Substitutions in a nanobody directed at a GNAT family N-acetyltransferase

The target is a GNAT family N-acetyltransferase from Absicoccus: MSLEVRKANVDDFPRVRYFYQYCEKHGDQVHTLEKINDDMLREAVENEKVYLCFQEDNLIGAMILKVEERKAWITHIAIHPAFFGRGILNMMVQYALDHLQANNITNVQLFIPEDNIQQANMFKNLGFKPGTGSWLEYLFEE

The starting binder is a nanobody of 113 residues: QVQLQESGGGLVQPGGSLRLSCAASGTTFKNLRLGWYRQAPGKERELVASIYSNGMILYAESVEGRFTISRDNVKNTLYLQMNSLKPEDTAMYYCRDNRRRSWGQGTQVTVSS

Folding the sequences together gives this model.
Amino acid sequence: MSLEVRKANVDDFPRVRYFYQYCEKHGDQVHTLEKINDDMLREAVENEKVYLCFQEDNLIGAMILKVEERKAWITHIAIHPAFFGRGILNMMVQYALDHLQANNITNVQLFIPEDNIQQANMFKNLGFKPGTGSWLEYLFEE
Amino acid sequence: QVQLQESGGGLVQPGGSLRLSCAASGTTFKNLRLGWYRQAPGKERELVASIYSNGMILYAESVEGRFTISRDNVKNTLYLQMNSLKPEDTAMYYCRDNRRRSWGQGTQVTVSS
């Protein structure tokens, strides 16, 4: 199987937005800390943070790479439901790691809820380890 | 202990072809994720093509249909066949495997009239 990757550009925004909405409605995605919205997605596309995976002309995967200094986060990974179980998620994560390392990133992070043991084990098999810090939140009431 | 050596670069006219080679010593390529990267001055390194351990192949969209990645497990060599070369393909090209973080010296590809 031969696949292609590229960064999204501003002309891709409607297609990328529809793709994320479709994946949210019809399948499981890698869990994220926040729900994607139009403003967040537009910012990510405009700043070349969105990576797209294609089979021929079909959009089959998307993810957001956020970089700050020498650290990065992989967020909002979505795979088209028709492509589940074909190793596309693993390939996209491996591509992200390779790409980020090639560009001097030394620490790559993602969030997995503590009760999602299956997903956590999948990422451990890719070489991720529990971090050395704690995640703490302060939630303001509305 | 893996050592990777790139070769096969050169000066070529637009529309031309080159074949890059990456020889490994000290181990075999079997079951490795292997890739070709390139970097032009002032730009980030980008993946050009990768072969995954399960046989899946990934290309940058910019080279799809023009470049072909392959490997020879007997010669322990990774190849990149580059056809229909364009000036924007001008860059230093590197090979890597998933076990090592080091970069070799690379091989220069220059596409110019």
């Amino acid at each position: 199987m031969s696949l292609e990757v590229r960064k999204a550009n501003v002309d891709d925004f409607p297609r990328v937005r529809y793709f994320y909405q479709y994946c949210e409605k019809h399948g499981d995605q890698v869990h994220t800390l926040e729900k994607i919205n139009d403003d967040m997605l537009r910012e990510a596309v405009e700043n070349e943070k969105v990576y797209l995976c294609f089979q021929e002309d079909n959009l089959i995967g998307a993810m957001i790479l956020k970089v700050e200094e020498r650290k990065a986060w992989i967020t909002h990974i979505a795979i088209h439901p028709a492509f589940f179980g074909r190793g596309i998620l693993n390939m996209m994560v491996q591509y992200a790691l390779d790409h980020l390392q090639a560009n001097n990133i030394t620490n790559v992070q993602l969030f997995i809820p503590e009760d999602n043991i299956q997903q956590a084990n999948m990422f451990k098999n890719l070489g991720f380890k529990p971090g050395t810090g704690s995640w703490l939140e302060y939630l303001f009431e509305e | 202990q893996v050592q990777l050596q790139e070769s096969g670069g050169g000066l070529v006219q637009p529309g031309g072809s080159l074949r890059l080679s990456c020889a490994a010593s000290g181990t075999t390529f079997k079951n490795l994720r292997l890739g070709w990267y390139r970097q032009a001055p002032g730009k980030e390194r980008e993946l050009v093509a990768s072969i995954y351990s399960n046989g899946m192949i990934l290309y940058a969209e910019s080279v799809e249909g023009r470049f072909t990645i392959s490997r020879d497990n007997v010669k322990n060599t990774l190849y990149l066949q580059m056809n229909s070369l364009k000036p924007e393909d001008t860059a230093m090209y590197y090979c890597r495997d998933n076990r090592r973080r080091s970069w070799g010296q690379g091989t220069q590809v220059t596409v110019s009239s």

The site comprises the target's N-terminal strand, through Lys7, and a helix spanning Ile88 to Asn103. Nothing here is measured; all structures and effects are predicted. Binder residues 57, 59 and 61, in sequential rather than antibody numbering, form backbone hydrogen bonds along the strand. The binder's Tyr52, Met56 and Leu58 gather around target Met91, while its Arg33, Glu44 and Glu61 form salt bridges with target Asp98, Lys7 and Arg6, respectively. Each variant derives from the best design so far, called the parent sequence.

Compared with the parent sequence, the binder carrying I57T shows a large loss of predicted affinity. This CDR2 position keeps its backbone bonds to target Met1 and Leu3, and threonine adds a hydrogen bond to Ser2. However, binder Met56 and Arg45 lose contact with target Ile88 and Ala102, respectively. The new bond apparently cannot compensate for removing a hydrophobic side chain.

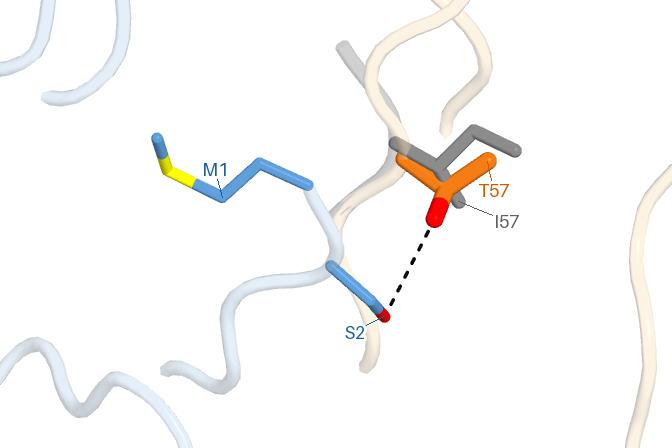
I57T beside target Met1 and Ser2, with the old side chain gray, the new one orange and target residues blue. Each close-up shows one of several predicted models, with close polar atoms joined by dashes; the text counts only contacts that most of the models share.

There is reason to expect that R96Q makes binding weaker. Arg96, in the binder's CDR3, hydrogen bonds to target Gln101, whereas the shorter glutamine holds no lasting contact, probably for lack of reach. A new backbone hydrogen bond from binder Arg100 to the same residue does not appear to make up the difference.

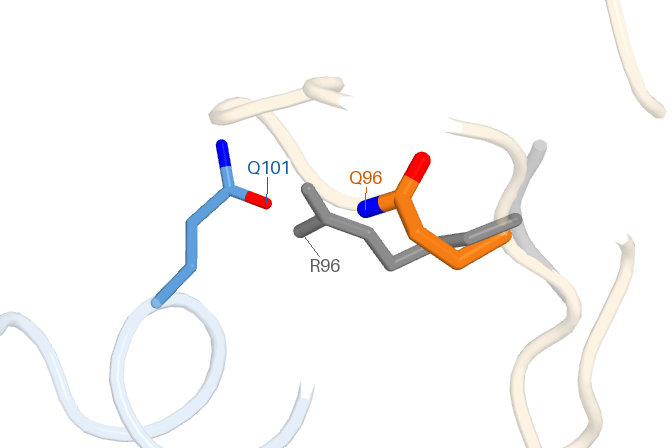
R96Q beside target Gln101.

Modelled next are Y52T and Y59F, which together appear to impair binding. Binder Tyr52 lies against target Met91 and Gln94, and threonine engages neither; binder Met56 also leaves target Ile88. Phenylalanine at 59 preserves the backbone bonds to target Leu3 and Val5, so the missing ring at 52 is the likelier cause, although neither substitution is tested alone.

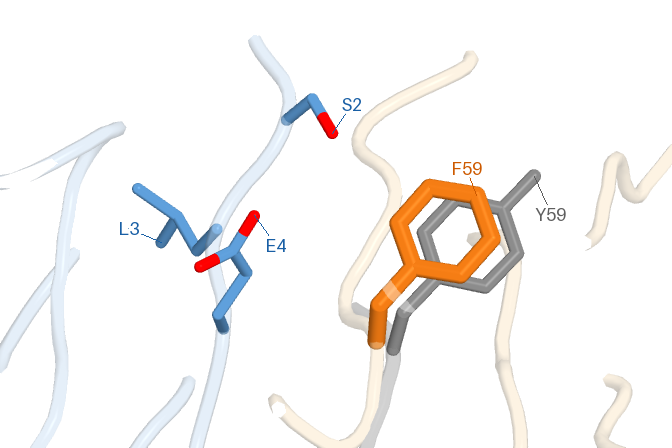
Y59F beside target Ser2, Leu3 and Glu4.

The variant with Y52H and I57L, modelled in complex with the target, is seemingly a stronger binder. Histidine keeps a ring against target Met91 and hydrogen bonds to Gln94. Leucine retains the strand pairing and adds packing against target Ser2. Either could account for the gain, and both enter the parent sequence.

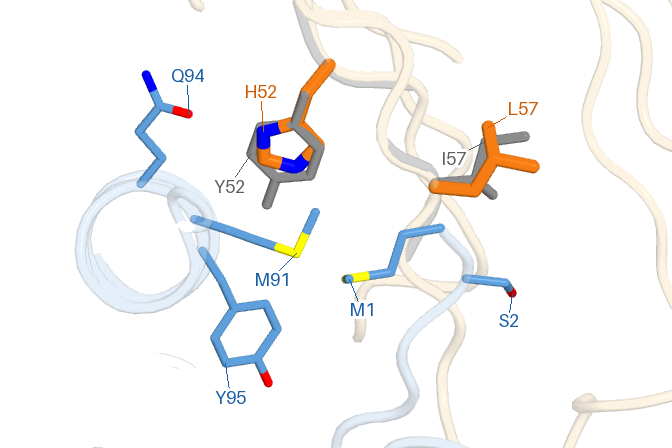
Y52H and I57L among target Met1, Ser2, Met91, Gln94 and Tyr95.

Relative to this new parent, the binder carrying L58D and Y59R suffers a large loss of computed affinity. It cannot be placed reliably on the target, so only the former contacts offer clues. Binder Leu58 nestles among target Leu3, Glu4, Val5, Met91 and Tyr95, a mostly nonpolar setting likely to resist a carboxylate. Arginine at the strand-pairing position 59 may also contribute.

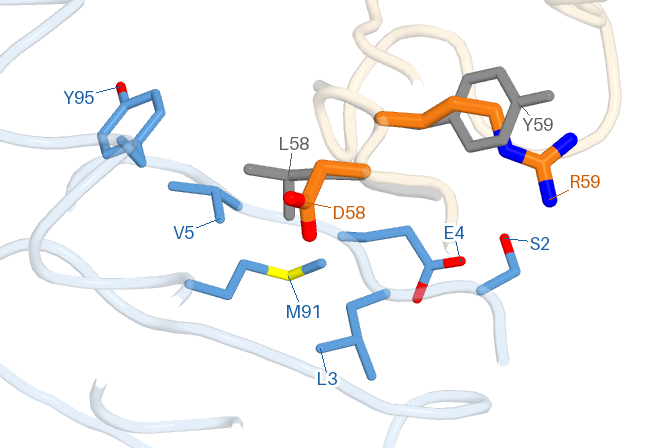
L58D and Y59R laid onto the parent's pose, with target Ser2 to Val5, Met91 and Tyr95.

The combination of R33A and L57S is expected to make binding much weaker. Again, no dependable binding geometry emerges. Alanine cannot reproduce the arginine's salt bridge from CDR1 to target Asp98 and offers little to pack against Gln94, while serine replaces the leucine that rests on target Ser2. The two effects cannot be separated.

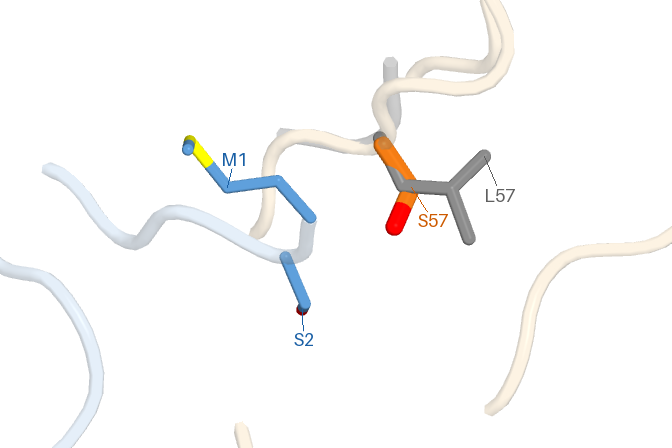
L57S beside target Met1 and Ser2.

When N98S is modelled, it appears to leave binding essentially unaffected. This CDR3 asparagine has no persistent partner, and serine gains a hydrogen bond to target Asp98. Meanwhile, binder His52 shifts its hydrogen bond from target Gln94 to Asn90. Such polar bonds may yield little in competition with water, and the parent sequence stands.

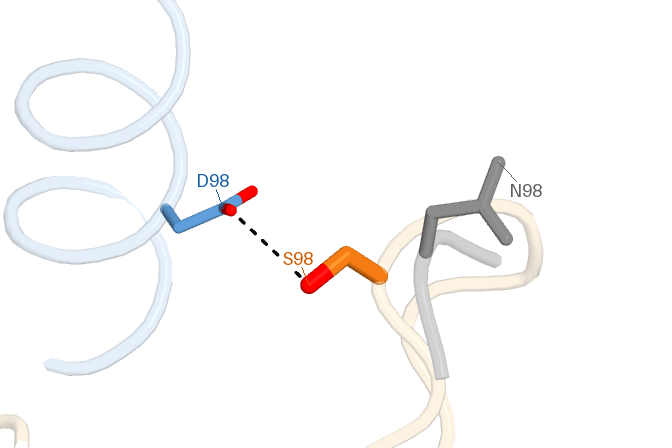
N98S beside target Asp98.

In the modelled complex, the H52F variant seems a stronger binder. Phenylalanine gives up the histidine's hydrogen bond to target Gln94 and lies against both that residue and Met91, suggesting that this part of the helix rewards nonpolar coverage. Elsewhere, binder Arg96 gains a hydrogen bond to the backbone of target Asp98, although binder Arg45 and Met56 lose some packing. H52F is carried forward.

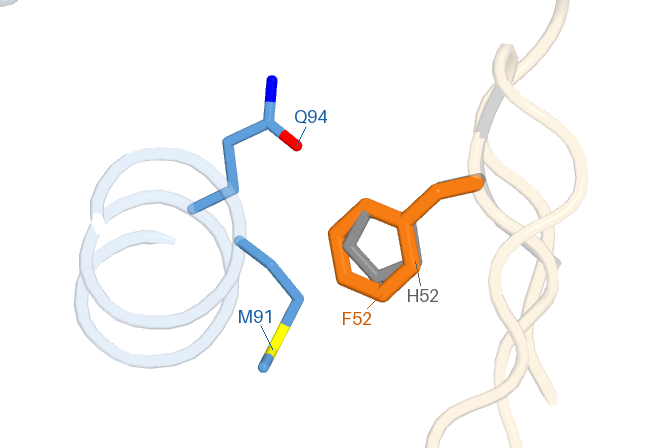
H52F beside target Met91 and Gln94.

Against the updated parent, the binder carrying F52W and L58I shows a steep fall in predicted affinity. Tryptophan still covers target Met91 and Gln94, but isoleucine keeps only Leu3 and Met91, giving up Glu4, Val5 and Tyr95. Binder Met56 also parts from target Leu3 and Ile88. Branching nearer the backbone may fit position 58 poorly, and the larger ring may disturb its neighbours.

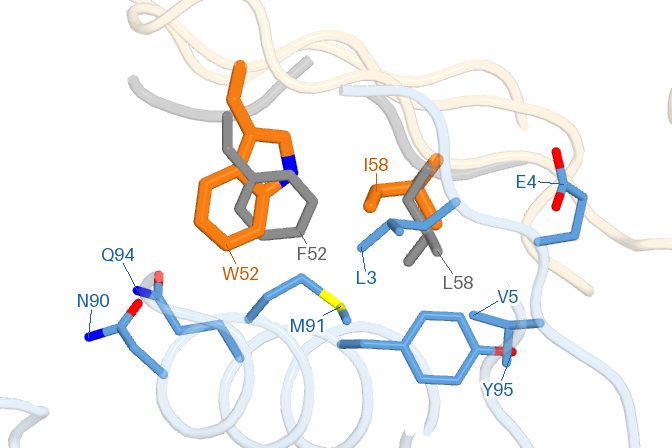
F52W and L58I among target Leu3 to Val5, Asn90, Met91, Gln94 and Tyr95.

Introduced into the parent that now carries Phe52, N98S is expected to make binding neither stronger nor weaker. Here the binder's asparagine rests against target Asp98, and serine makes no stable contact. The similar outcome in both backgrounds suggests that this contact matters little, and asparagine stays.

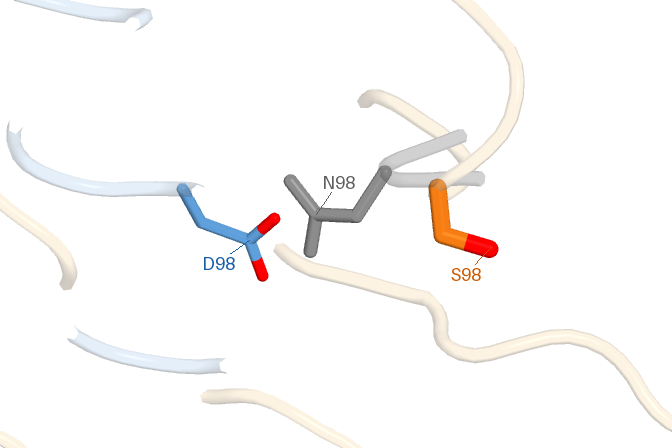
N98S in the Phe52 background, beside target Asp98.

The substitution modelled in this case is L58F, and it appears to impair binding severely. Phenylalanine still meets target Leu3, Val5, Met91 and Tyr95 but loses Glu4. Binder Met56 leaves target Ile88, and binder Arg96 loses its bond to the backbone of target Asp98. A plausible inference is that the ring is too bulky for the space between strand and helix, so hydrophobicity alone does not suffice.

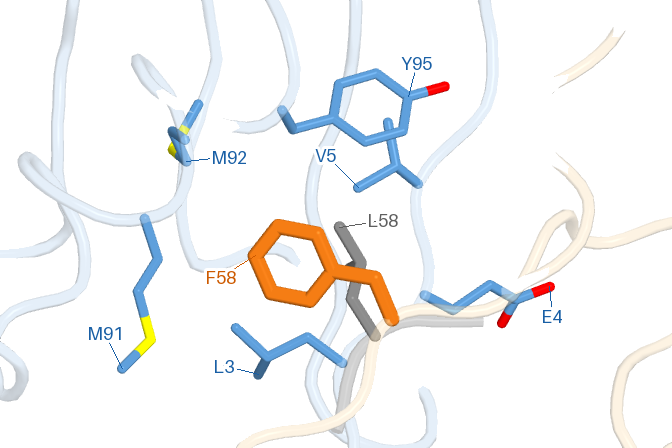
L58F among target Leu3 to Val5, Met91, Met92 and Tyr95.

The variant with M56I and R101G, modelled with the target, apparently binds more strongly. Isoleucine keeps the methionine's contacts with target Leu3 and Met91 but not Ile88, and glycine in CDR3 only grazes target Gln101, against which the arginine packs. Binder Phe52 now reaches target Tyr95 and binder Arg96 meets target Ala102, while binder Leu57 leaves target Ser2. The nanobody may sit better against the helix, though neither substitution can be credited alone. Both join the parent sequence.

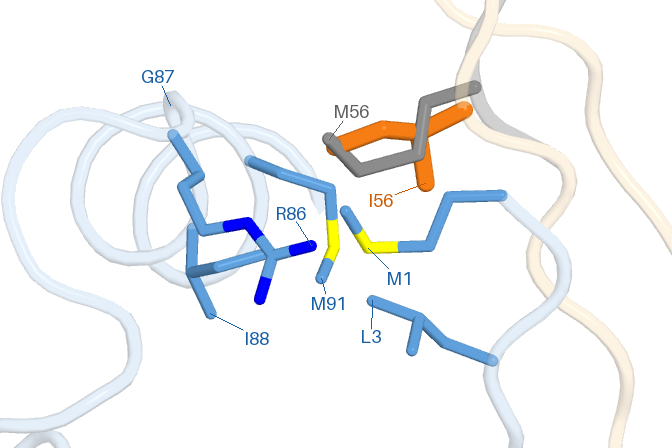
M56I among target Met1, Leu3, Arg86 to Ile88 and Met91.

In comparison with that parent, the binder carrying N54K shows no appreciable change in predicted affinity. This CDR2 asparagine only skims the target loop at Arg86 and Gly87, and lysine does likewise, also brushing Gly85. Binder Gly55 gains a backbone bond to target Met1 without evident benefit. The side chain seems peripheral, and the substitution is not retained.

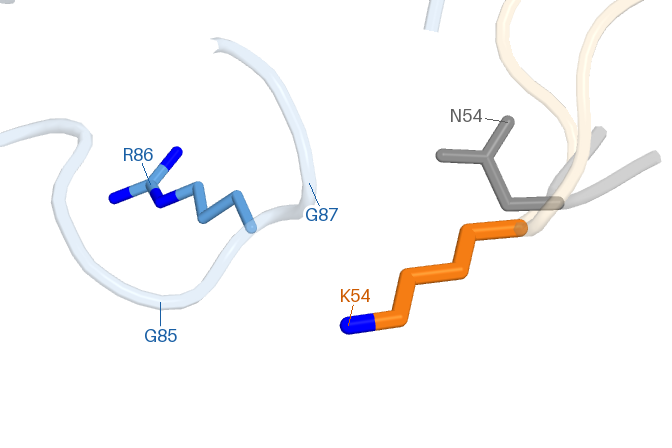
N54K beside target Gly85, Arg86 and Gly87.

There is reason to expect that F52S with Y59E makes binding far weaker. Serine forfeits the ring's contacts with target Met91, Gln94 and Tyr95, and binder Ile56 also loses target Met91. Glutamate preserves the backbone bonds at 59 but brings a negative charge close to target Glu4. Lost packing and repulsion may both contribute, despite a new salt bridge between binder Arg96 and target Asp98.

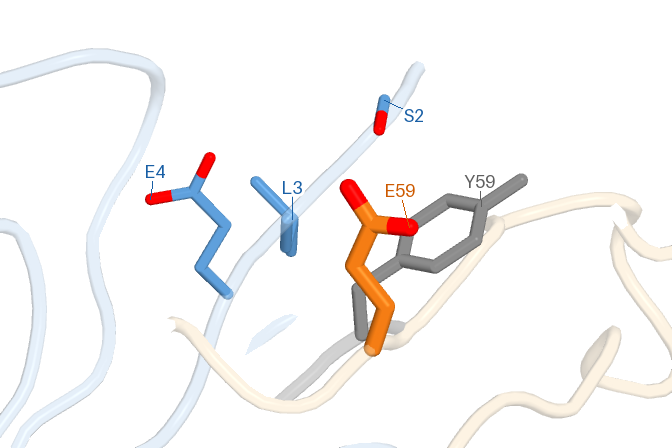
Y59E beside target Ser2, Leu3 and Glu4.

Modelled together, N54E and L57Q appear to impair binding greatly. The arrangement of the complex is uncertain, so new contacts cannot explain the result. Glutamine puts a polar side chain where the binder pairs with target Met1 and Leu3, recalling the threonine and serine variants, but an effect of glutamate near target Arg86 cannot be excluded.

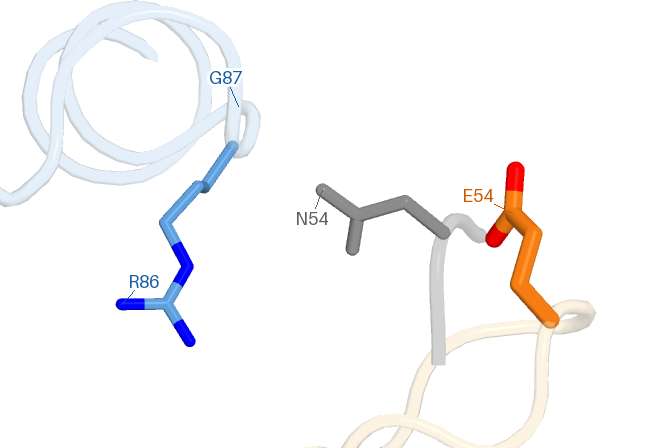
N54E laid onto the parent's pose, beside target Arg86 and Gly87.

The best design overall carries Y52F, M56I, I57L and R101G, and is predicted to bind far more strongly than the starting nanobody: QVQLQESGGGLVQPGGSLRLSCAASGTTFKNLRLGWYRQAPGKERELVASIFSNGILLYAESVEGRFTISRDNVKNTLYLQMNSLKPEDTAMYYCRDNRRGSWGQGTQVTVSS

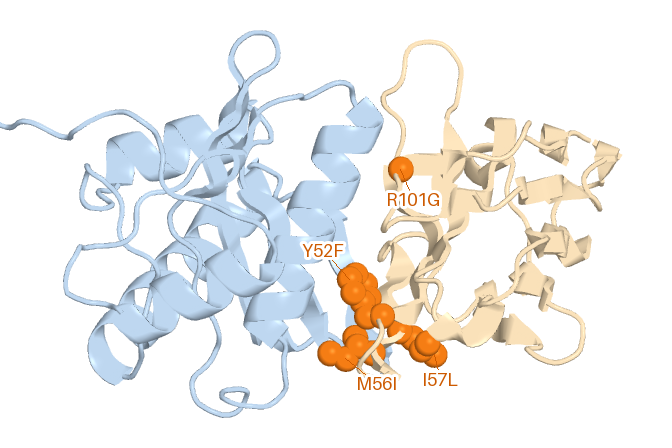
The final complex, with the target pale blue, the binder pale orange and side chains that differ from the start as orange spheres.

The predictions favor a binder that pairs its backbone with the target's N-terminal strand through positions 57, 59 and 61 and fits nonpolar side chains around target Leu3, Met91 and Tyr95. Binder position 58 is best served by leucine, and 52 by a ring, with phenylalanine preferred to histidine. Position 57 appears to need an aliphatic side chain, even though its hydrogen bonds use the backbone. Isoleucine at 56 and glycine at 101 are supported only as a pair. Around this core, the favored design keeps Tyr59, an Arg96 that reaches target Gln101, and salt bridges to target Arg6, Lys7 and Asp98. The predictions disfavor polar residues at 57, phenylalanine at 58 and glutamine at 96. On the less direct evidence of paired substitutions, they also disfavor small side chains at 52, isoleucine at 58, and charge at 58 or 59.